The target was nicotinamide-nucleotide amidase from Actinomycetes. Its site for the nanobody (VHH) binder spanned helices, a strand and nearby loops. Nothing was tested at the bench: the structures and all effects on binding were computed.

Target sequence: MSAVYRGGVVVYATDLKAELAGVPEDLLAAVGPVHPDTAAALATGVRMRLGADYGLATTGVAGPDPQAGVSAGTVYVAAAGARSVQVRKLQLNGDRETIRRASVQAVLELGAALVAEELD

Starting nanobody: QVQLVESGGGLVQAGGSLRLSCTASGRAISDYSVAWFRQAPGKERDRVSAISRYGGLTWYHDSVKGRFTISRDNAKNTVYLQMNSLKPEDTAVYYCAAGKGLLATDESDYDYWGQGTQVTVSS

The predicted pose of the binder on its target:
Amino acid sequence: MSAVYRGGVVVYATDLKAELAGVPEDLLAAVGPVHPDTAAALATGVRMRLGADYGLATTGVAGPDPQAGVSAGTVYVAAAGARSVQVRKLQLNGDRETIRRASVQAVLELGAALVAEELD
Amino acid sequence: QVQLVESGGGLVQAGGSLRLSCTASGRAISDYSVAWFRQAPGKERDRVSAISRYGGLTWYHDSVKGRFTISRDNAKNTVYLQMNSLKPEDTAVYYCAAGKGLLATDESDYDYWGQGTQVTVSS
């Protein structure tokens, strides 16, 4: 049993990012669903909504086609704690599954780094 | 540690404009959300405006909305506050501050502060 994992949400649709993850609608209108500020807002929102100590988020374009002016393989990962949020841009290659797996690994690494910094 | 230096303050007549700059050194300003605060003589420090790391979120106090515009140029390591239609009540020392959150409104969420720049609006 995971004593530390509180849950997660899949918010593929842009409106669900606002409704379920608390991303400001004005932000989504201004910069879209694939942007470093959107990733930060997703991580912050999921942390708050689920009552967790940390929130993690990924948002990106798995391809093969670009979306909203963002090339395939562009992913932002974010980790949010009580005092800070960190964001990393990834430019990944491969099929959708490869991109998804690499994104998960990157966000877990970012989350671990944030936890280490906050314990100092 | 990031160091912040404000510039662009001065004396201006009511209805005029000024552009404040907040330039960072030591660290990249893109690591931070940034806010402007101001403090008039005998008053508490007020929040003026804030901007997220890449500009996707901005916030303005109601007293300045429509007149002031916050922006950032991360390549120049600088955040700006464009102040138009200035009024005597805008007279204050203006401070920029940097924090690691998404976009905070409380001054306690900003860890790094500049020394301030004086803005004086005459009638």
């Amino acid at each position: 049993m995971s004593a530390v994992y509180r849950g997660g949400v899949v918010v593929y649709a842009t409106d669900l990012k606002a409704e379920l993850a608390g991303v400001p609608e004005d932000l989504l209108a201004a910069v879209g669903p694939v942007h470093p500020d959107t990733a930060a807002a997703l991580a912050t929102g999921v942390r708050m909504r689920l009552g967790a100590d940390y929130g993690l988020a990924t948002t990106g374009v798995a391809g093969p086609d670009p979306q909203a002016g963002v090339s395939a393989g562009t992913v932002y990962v974010a980790a949010a704690g009580a005092r800070s949020v960190q964001v990393r841009k990834l430019q990944l290659n491969g099929d959708r599954e490869t991109i998804r797996r690499a994104s998960v690994q990157a966000v877990l690494e970012l989350g671990a780094a944030l936890v280490a910094e906050e314990l100092d | 540690q990031v160091q912040l230096v404000e510039s662009g303050g001065g004396l201006v007549q009511a209805g005029g404009s000024l552009r404040l700059s907040c330039t960072a050194s030591g660290r990249a300003i893109s690591d931070y959300s940034v806010a402007w605060f101001r403090q008039a003589p005998g008053k508490e420090r007020d929040r003026v405006s804030a901007i997220s790391r890449y500009g996707g979120l901005t916030w303005y106090h109601d007293s300045v909305k429509g007149r002031f515009t916050i922006s950032r140029d991360n390549a120049k390591n600088t955040v700006y506050l464009q102040m138009n239609s200035l009024k005597p009540e805008d007279t204050a020392v203006y401070y920029c501050a940097a924090g690691k959150g998404l976009l905070a409104t409380d001054e306690s969420d900003y860890d790094y502060w500049g020394q301030g720049t004086q803005v004086t609006v005459s009638s």

Residues were numbered sequentially along each chain, not by an antibody scheme. In the starting CDR2, S52 and the backbones of G55 and G56 hydrogen-bonded to target D37. Binder R53 bonded to the backbone of target V85, Y54 rested on target P36, and L57 lay against target P24 and L27. In CDR3, K100 touched target S84 and made a backbone hydrogen bond with V85, while L102 covered target A40 and A41.

Each round applied edits to the template, the best design so far.

## Round 1: Y54F, L102Y

Y54F in CDR2 and L102Y in CDR3 together reduced predicted binding. The first removed a hydroxyl from the ring on target P36, and the second put a larger side chain where leucine had met target A40 and A41. Crowding there was possible, but the variant could not be placed reliably, so the cause stayed unknown.

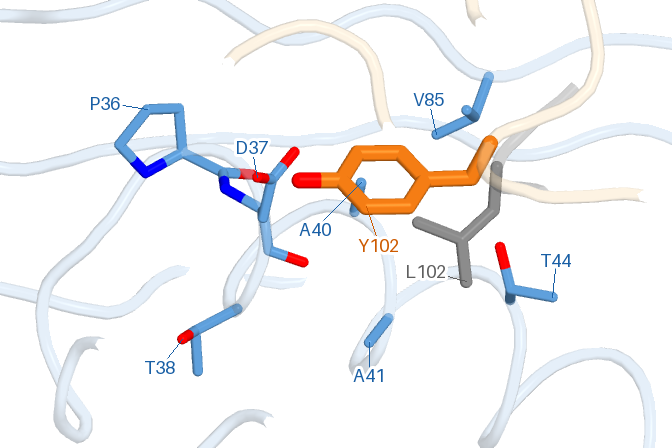
L102Y overlaid on the template's pose, with the old side chain gray, the new one orange, and target residues including A40 and A41 blue. The close-ups each come from a single predicted structure, whose polar contacts are dashed; the text follows the consensus of the predictions, so the two can differ.

## Round 2: S52N

The CDR2 edit S52N had a negative predicted effect. Serine had hydrogen-bonded to target D37, and with asparagine no dependable pose emerged. Asparagine can also donate hydrogen bonds, so the result suggested that serine's short reach mattered.

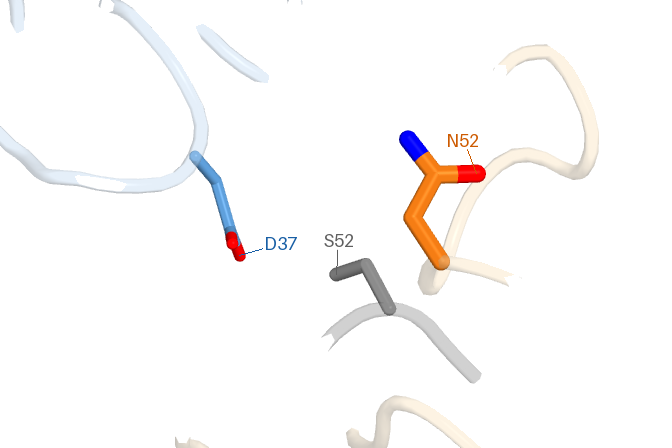
S52N beside target D37.

## Round 3: Y54F, K100Y, L102Y

Combining Y54F with the CDR3 edits K100Y and L102Y reduced predicted binding. Rings replaced the lysine by target S84 and the leucine by target A40 and A41. The resulting pose was uncertain, and no single edit could be blamed.

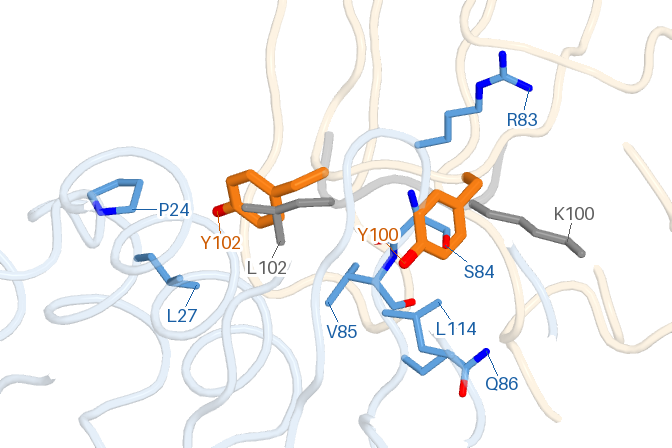
K100Y and L102Y overlaid on the template's pose, near target P24, L27, R83, S84 and V85.

## Round 4: K100Y, T105R

For K100Y with T105R, both in CDR3, the predicted effect was negative. Binder K100 had lain along target S84 and V85, whereas T105 had no lasting contact. Without a trustworthy pose, contacts could not explain the result, and the starting design remained the template.

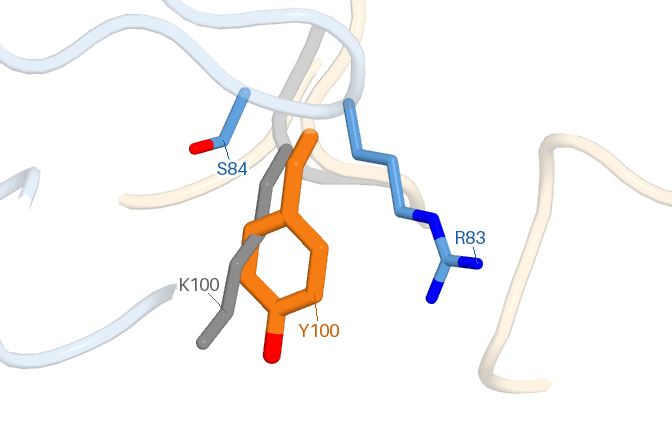
K100Y overlaid on the template's pose, near target R83 and S84.

## Round 5: R53Q, L103P

R53Q in CDR2 and L103P in CDR3 improved predicted binding. The shorter, neutral glutamine kept the hydrogen bond to the backbone of target V85, and its own backbone added one to target D37. Position 103 made no stable contact before or after, although proline may have restricted the loop's shape.

The binder also shifted. Its R27 gained a salt bridge with target E117, Y54 reached target V87, and L57 traded target P24 for D26. Binder K100 lost its backbone bond to target V85, and L102 left target A40. Both edits entered the template, their separate contributions unresolved.

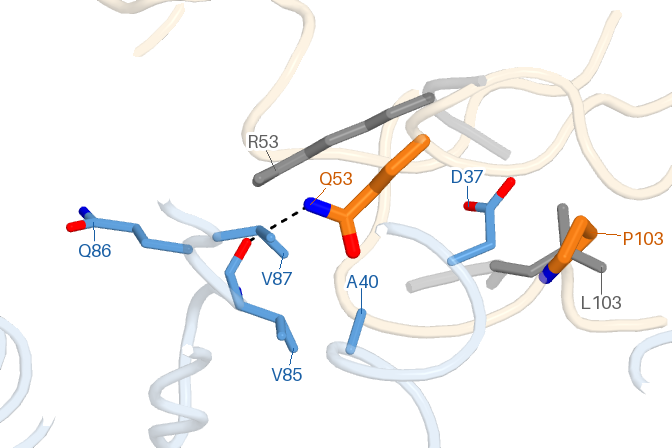
R53Q and L103P, with target D37, A40, V85, Q86 and V87.

## Round 6: Y54F, L102Y, A104P

With Y54F, L102Y and the CDR3 edit A104P, predicted binding was greatly improved. Binder F54 kept the tyrosine's contacts with target P36, D37 and V87. Binder L102 had by now settled on target P24 and L27, and tyrosine preserved that packing while adding contact and a hydrogen bond with D26. A ring tipped with a hydroxyl plausibly suited this nonpolar patch bordered by an acid.

Position 104 had no steady partner, and binder K100 no longer sat near the like charge of target R47. Y54F and L102Y had been unfavorable in round 1, so the reversal probably depended on the round 5 changes, on P104, or on both. All three edits were carried forward.

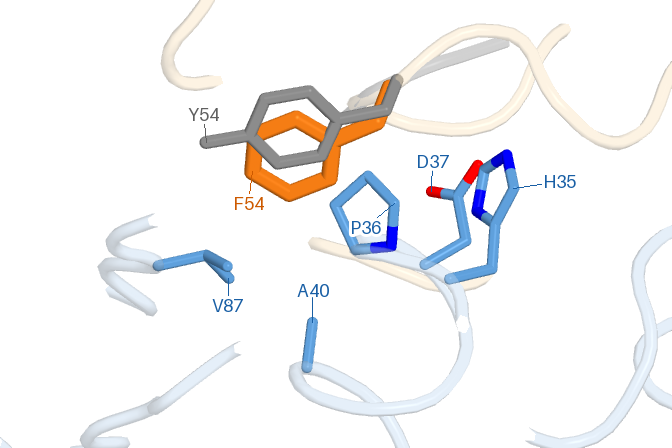
Y54F among target H35, P36, D37, A40 and V87.

## Round 7: L57K

L57K in CDR2 reduced predicted binding. Lysine lay against target D26 as leucine had, but formed no salt bridge, and binder Y102 lost its packing on that aspartate. The charge may have disturbed the patch these two binder residues shared. Leucine was retained.

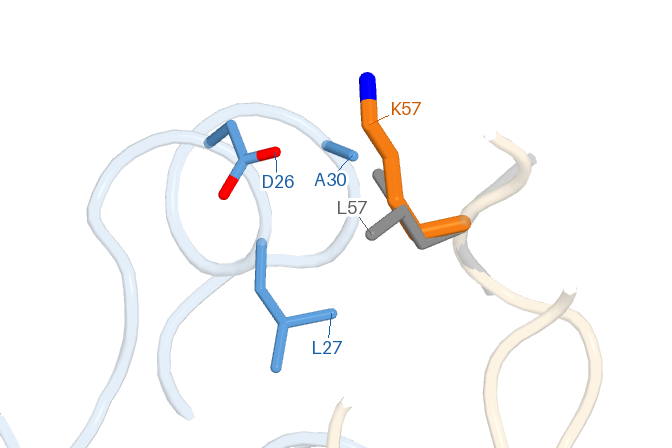
L57K near target D26, L27 and A30.

## Round 8: R27N, F54Y

The predicted effect of R27N in CDR1 with the reversion F54Y was negative. Neutral, shorter asparagine gave up the salt bridge to target E117, while tyrosine at 54 made the same contacts as phenylalanine. The lost charge pair was the more visible explanation, though a cost from the restored hydroxyl could not be excluded. Neither edit was kept.

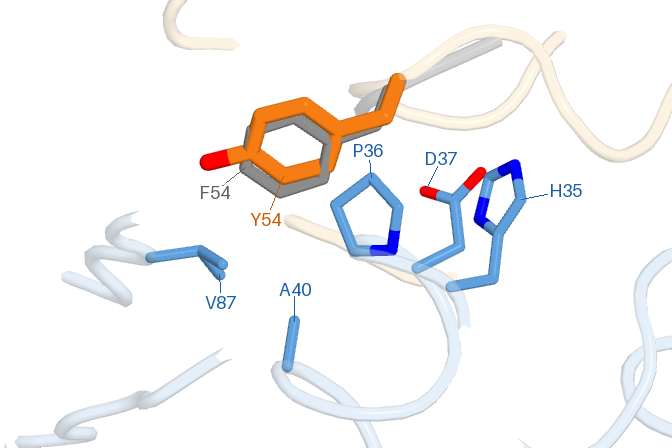
F54Y among target H35, P36, D37, A40 and V87.

## Round 9: K100Y

K100Y alone had a positive predicted effect. Lysine had stretched along target R83, S84 and V85. Tyrosine rested on R83 and S84 and added a hydrogen bond to the R83 backbone. That bond, and the removal of a positive charge beside an arginine, were likely contributors. The edit joined the template, having fared differently in rounds 3 and 4 on the starting design and in other company.

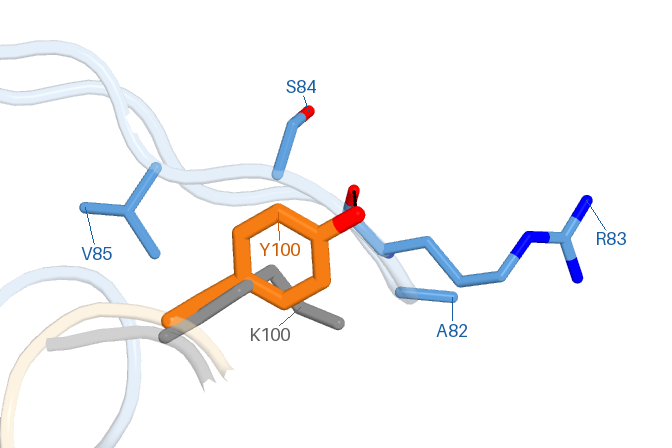
K100Y alongside target A82, R83, S84 and V85.

## Round 10: S52M, G55N

The CDR2 edits S52M and G55N sharply reduced predicted binding. Both original residues had hydrogen-bonded to target D37, and the variant had no reliable pose. Methionine lacks serine's hydroxyl, and replacing glycine adds bulk and limits backbone angles, so either could have upset the loop around the aspartate. The pair was discarded.

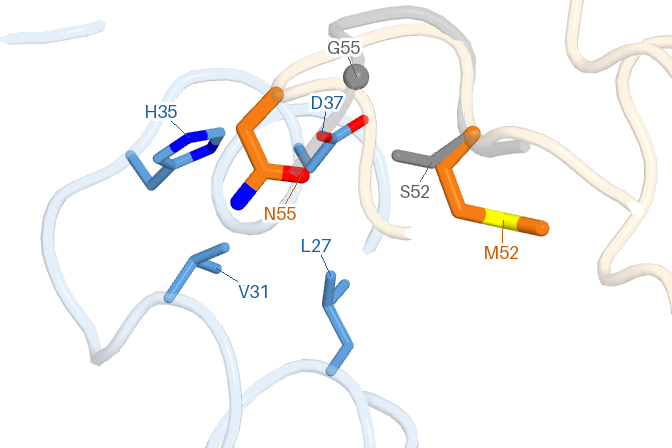
S52M and G55N overlaid on the template's pose, near target L27, V31, H35 and D37.

## Round 11: A28P

After A28P in CDR1, predicted binding was essentially unchanged. Neither alanine nor proline made a persistent contact with the target, consistent with a position outside the interface. The template kept alanine.

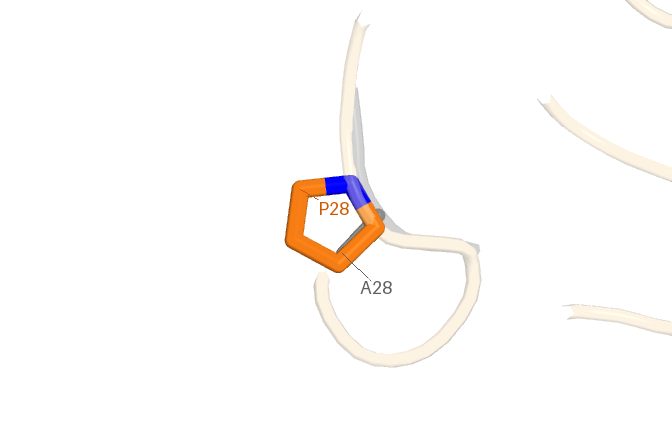
A28P, with no target residue close enough to be drawn.

## Round 12: L57K, Y100F

Pairing L57K with Y100F had a strongly negative predicted effect. This time lysine did form a salt bridge with target D26, but it lost the contact that leucine now made with target L27. Binder F100 stayed against target R83 and S84 but, lacking the hydroxyl, lost the bond to the R83 backbone. The new charge pair apparently could not offset these losses, and both edits were dropped.

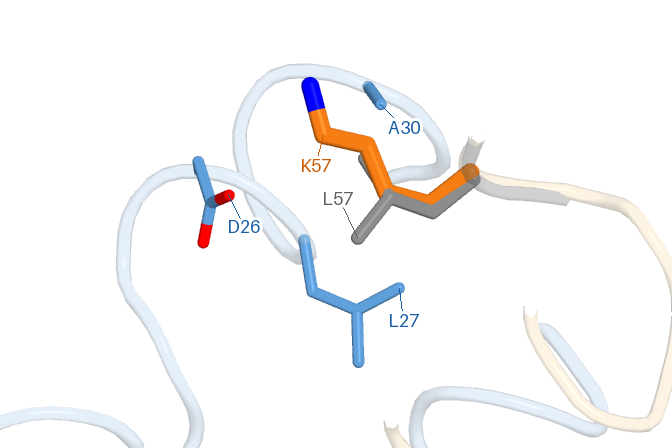
L57K beside target D26, L27 and A30.

## Round 13: F54I, Y102R, D111E

Predicted binding was greatly reduced by F54I, Y102R and the CDR3 edit D111E. They removed the ring on target P36 and V87, replaced the ring on target P24, D26 and L27 with a charged chain, and lengthened the acid touching target R83. Lost aromatic packing was a reasonable guess at the cause, but the variant's placement was too uncertain to confirm it. The template stood.

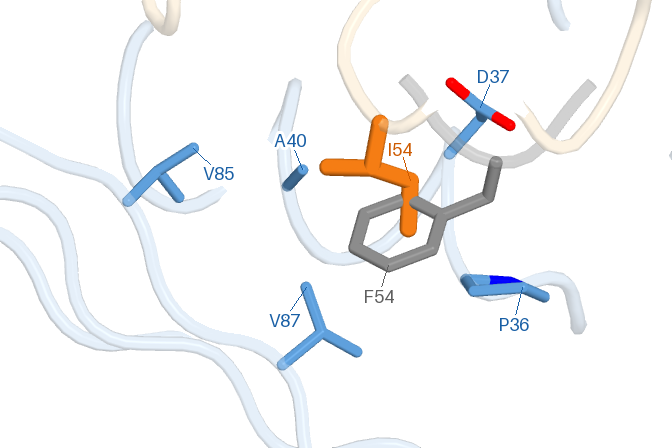
F54I among target P36, D37, A40, V85 and V87.

## Round 14: G55K, Y100Q

G55K and Y100Q produced a large negative predicted effect. Binder Q100 reproduced the tyrosine's contacts, including the hydrogen bond to target R83. Binder K55 kept its backbone bond to target D37 and added packing on H35 and P36.

However, the pose moved. Although binder F54 gained target A40 and V85, and L57 exchanged target D26 for V31, Q53 lost its hydrogen bond to target V85 and G56 lost its bond to target D37. A side chain at 55 may have displaced CDR2, though losing the ring at 100 could also have mattered. Neither edit was adopted.

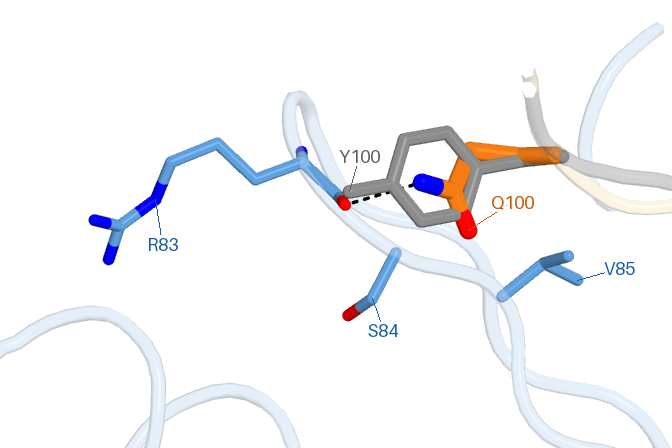
Y100Q alongside target R83, S84 and V85.

## Round 15: G55Y, Y100H, Y102E

Together, G55Y, Y100H and Y102E left predicted binding much reduced. No credible pose was obtained, so any explanation rested on the old contacts. Tyrosine added bulk beside target D37, histidine shortened the reach toward the backbone of target R83, and glutamate risked repelling target D26. All three were rejected.

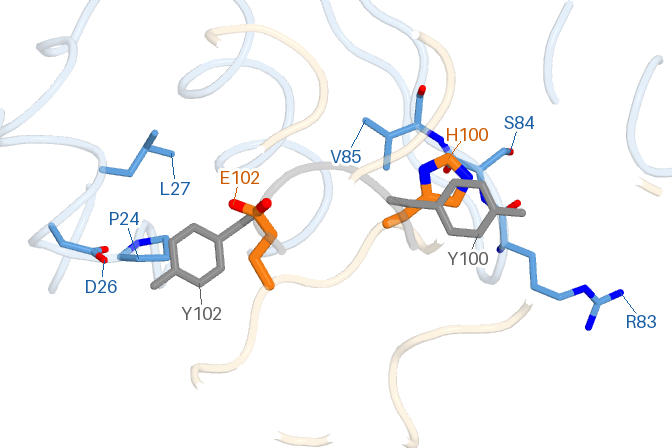
Y100H and Y102E overlaid on the template's pose, near target P24, D26, L27, R83 and S84.

## The final design

The best design was the template from round 9, carrying R53Q, Y54F, K100Y, L102Y, L103P and A104P. Its predicted binding was greatly improved over the start, and its interface was modelled with confidence.

Final sequence: QVQLVESGGGLVQAGGSLRLSCTASGRAISDYSVAWFRQAPGKERDRVSAISQFGGLTWYHDSVKGRFTISRDNAKNTVYLQMNSLKPEDTAVYYCAAGYGYPPTDESDYDYWGQGTQVTVSS

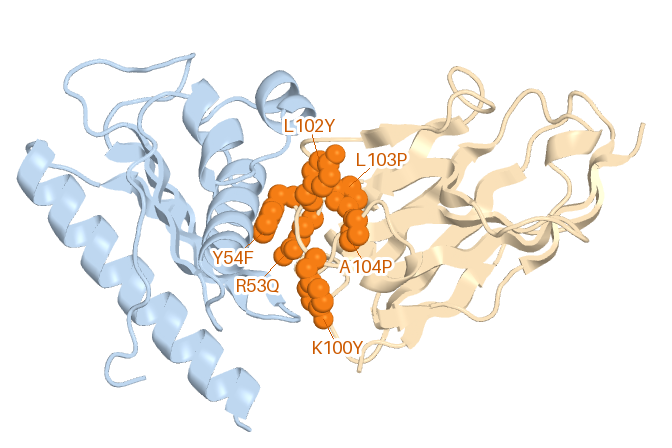
The final complex, with the target pale blue, the binder pale orange, and side chains that differ from the start as orange spheres.

## What the predictions favored

The predictions favored a compact CDR2 around target D37, with a small hydroxyl at binder 52 and backbone hydrogen bonds from F54, G55 and G56. Alongside these, the best design had glutamine at 53 for the backbone of target V85, an aromatic ring at 54 for target P36 and V87, and nonpolar leucine at 57 for target D26 and L27.

In CDR3, they favored tyrosines that both packed and hydrogen-bonded: Y100 at target R83 and S84, and Y102 at target P24, D26 and L27. These appeared in improved designs only once Q53 and P103 were present, and always with P104. Binder R27 paired with target E117, and D111 touched target R83, though neither was tested alone.

The clearest edits to avoid were asparagine at 52 and lysine at 57. Combined edits also argued against bulk at 55, removing the charge at 27, and replacing the favored rings at 54, 100 and 102.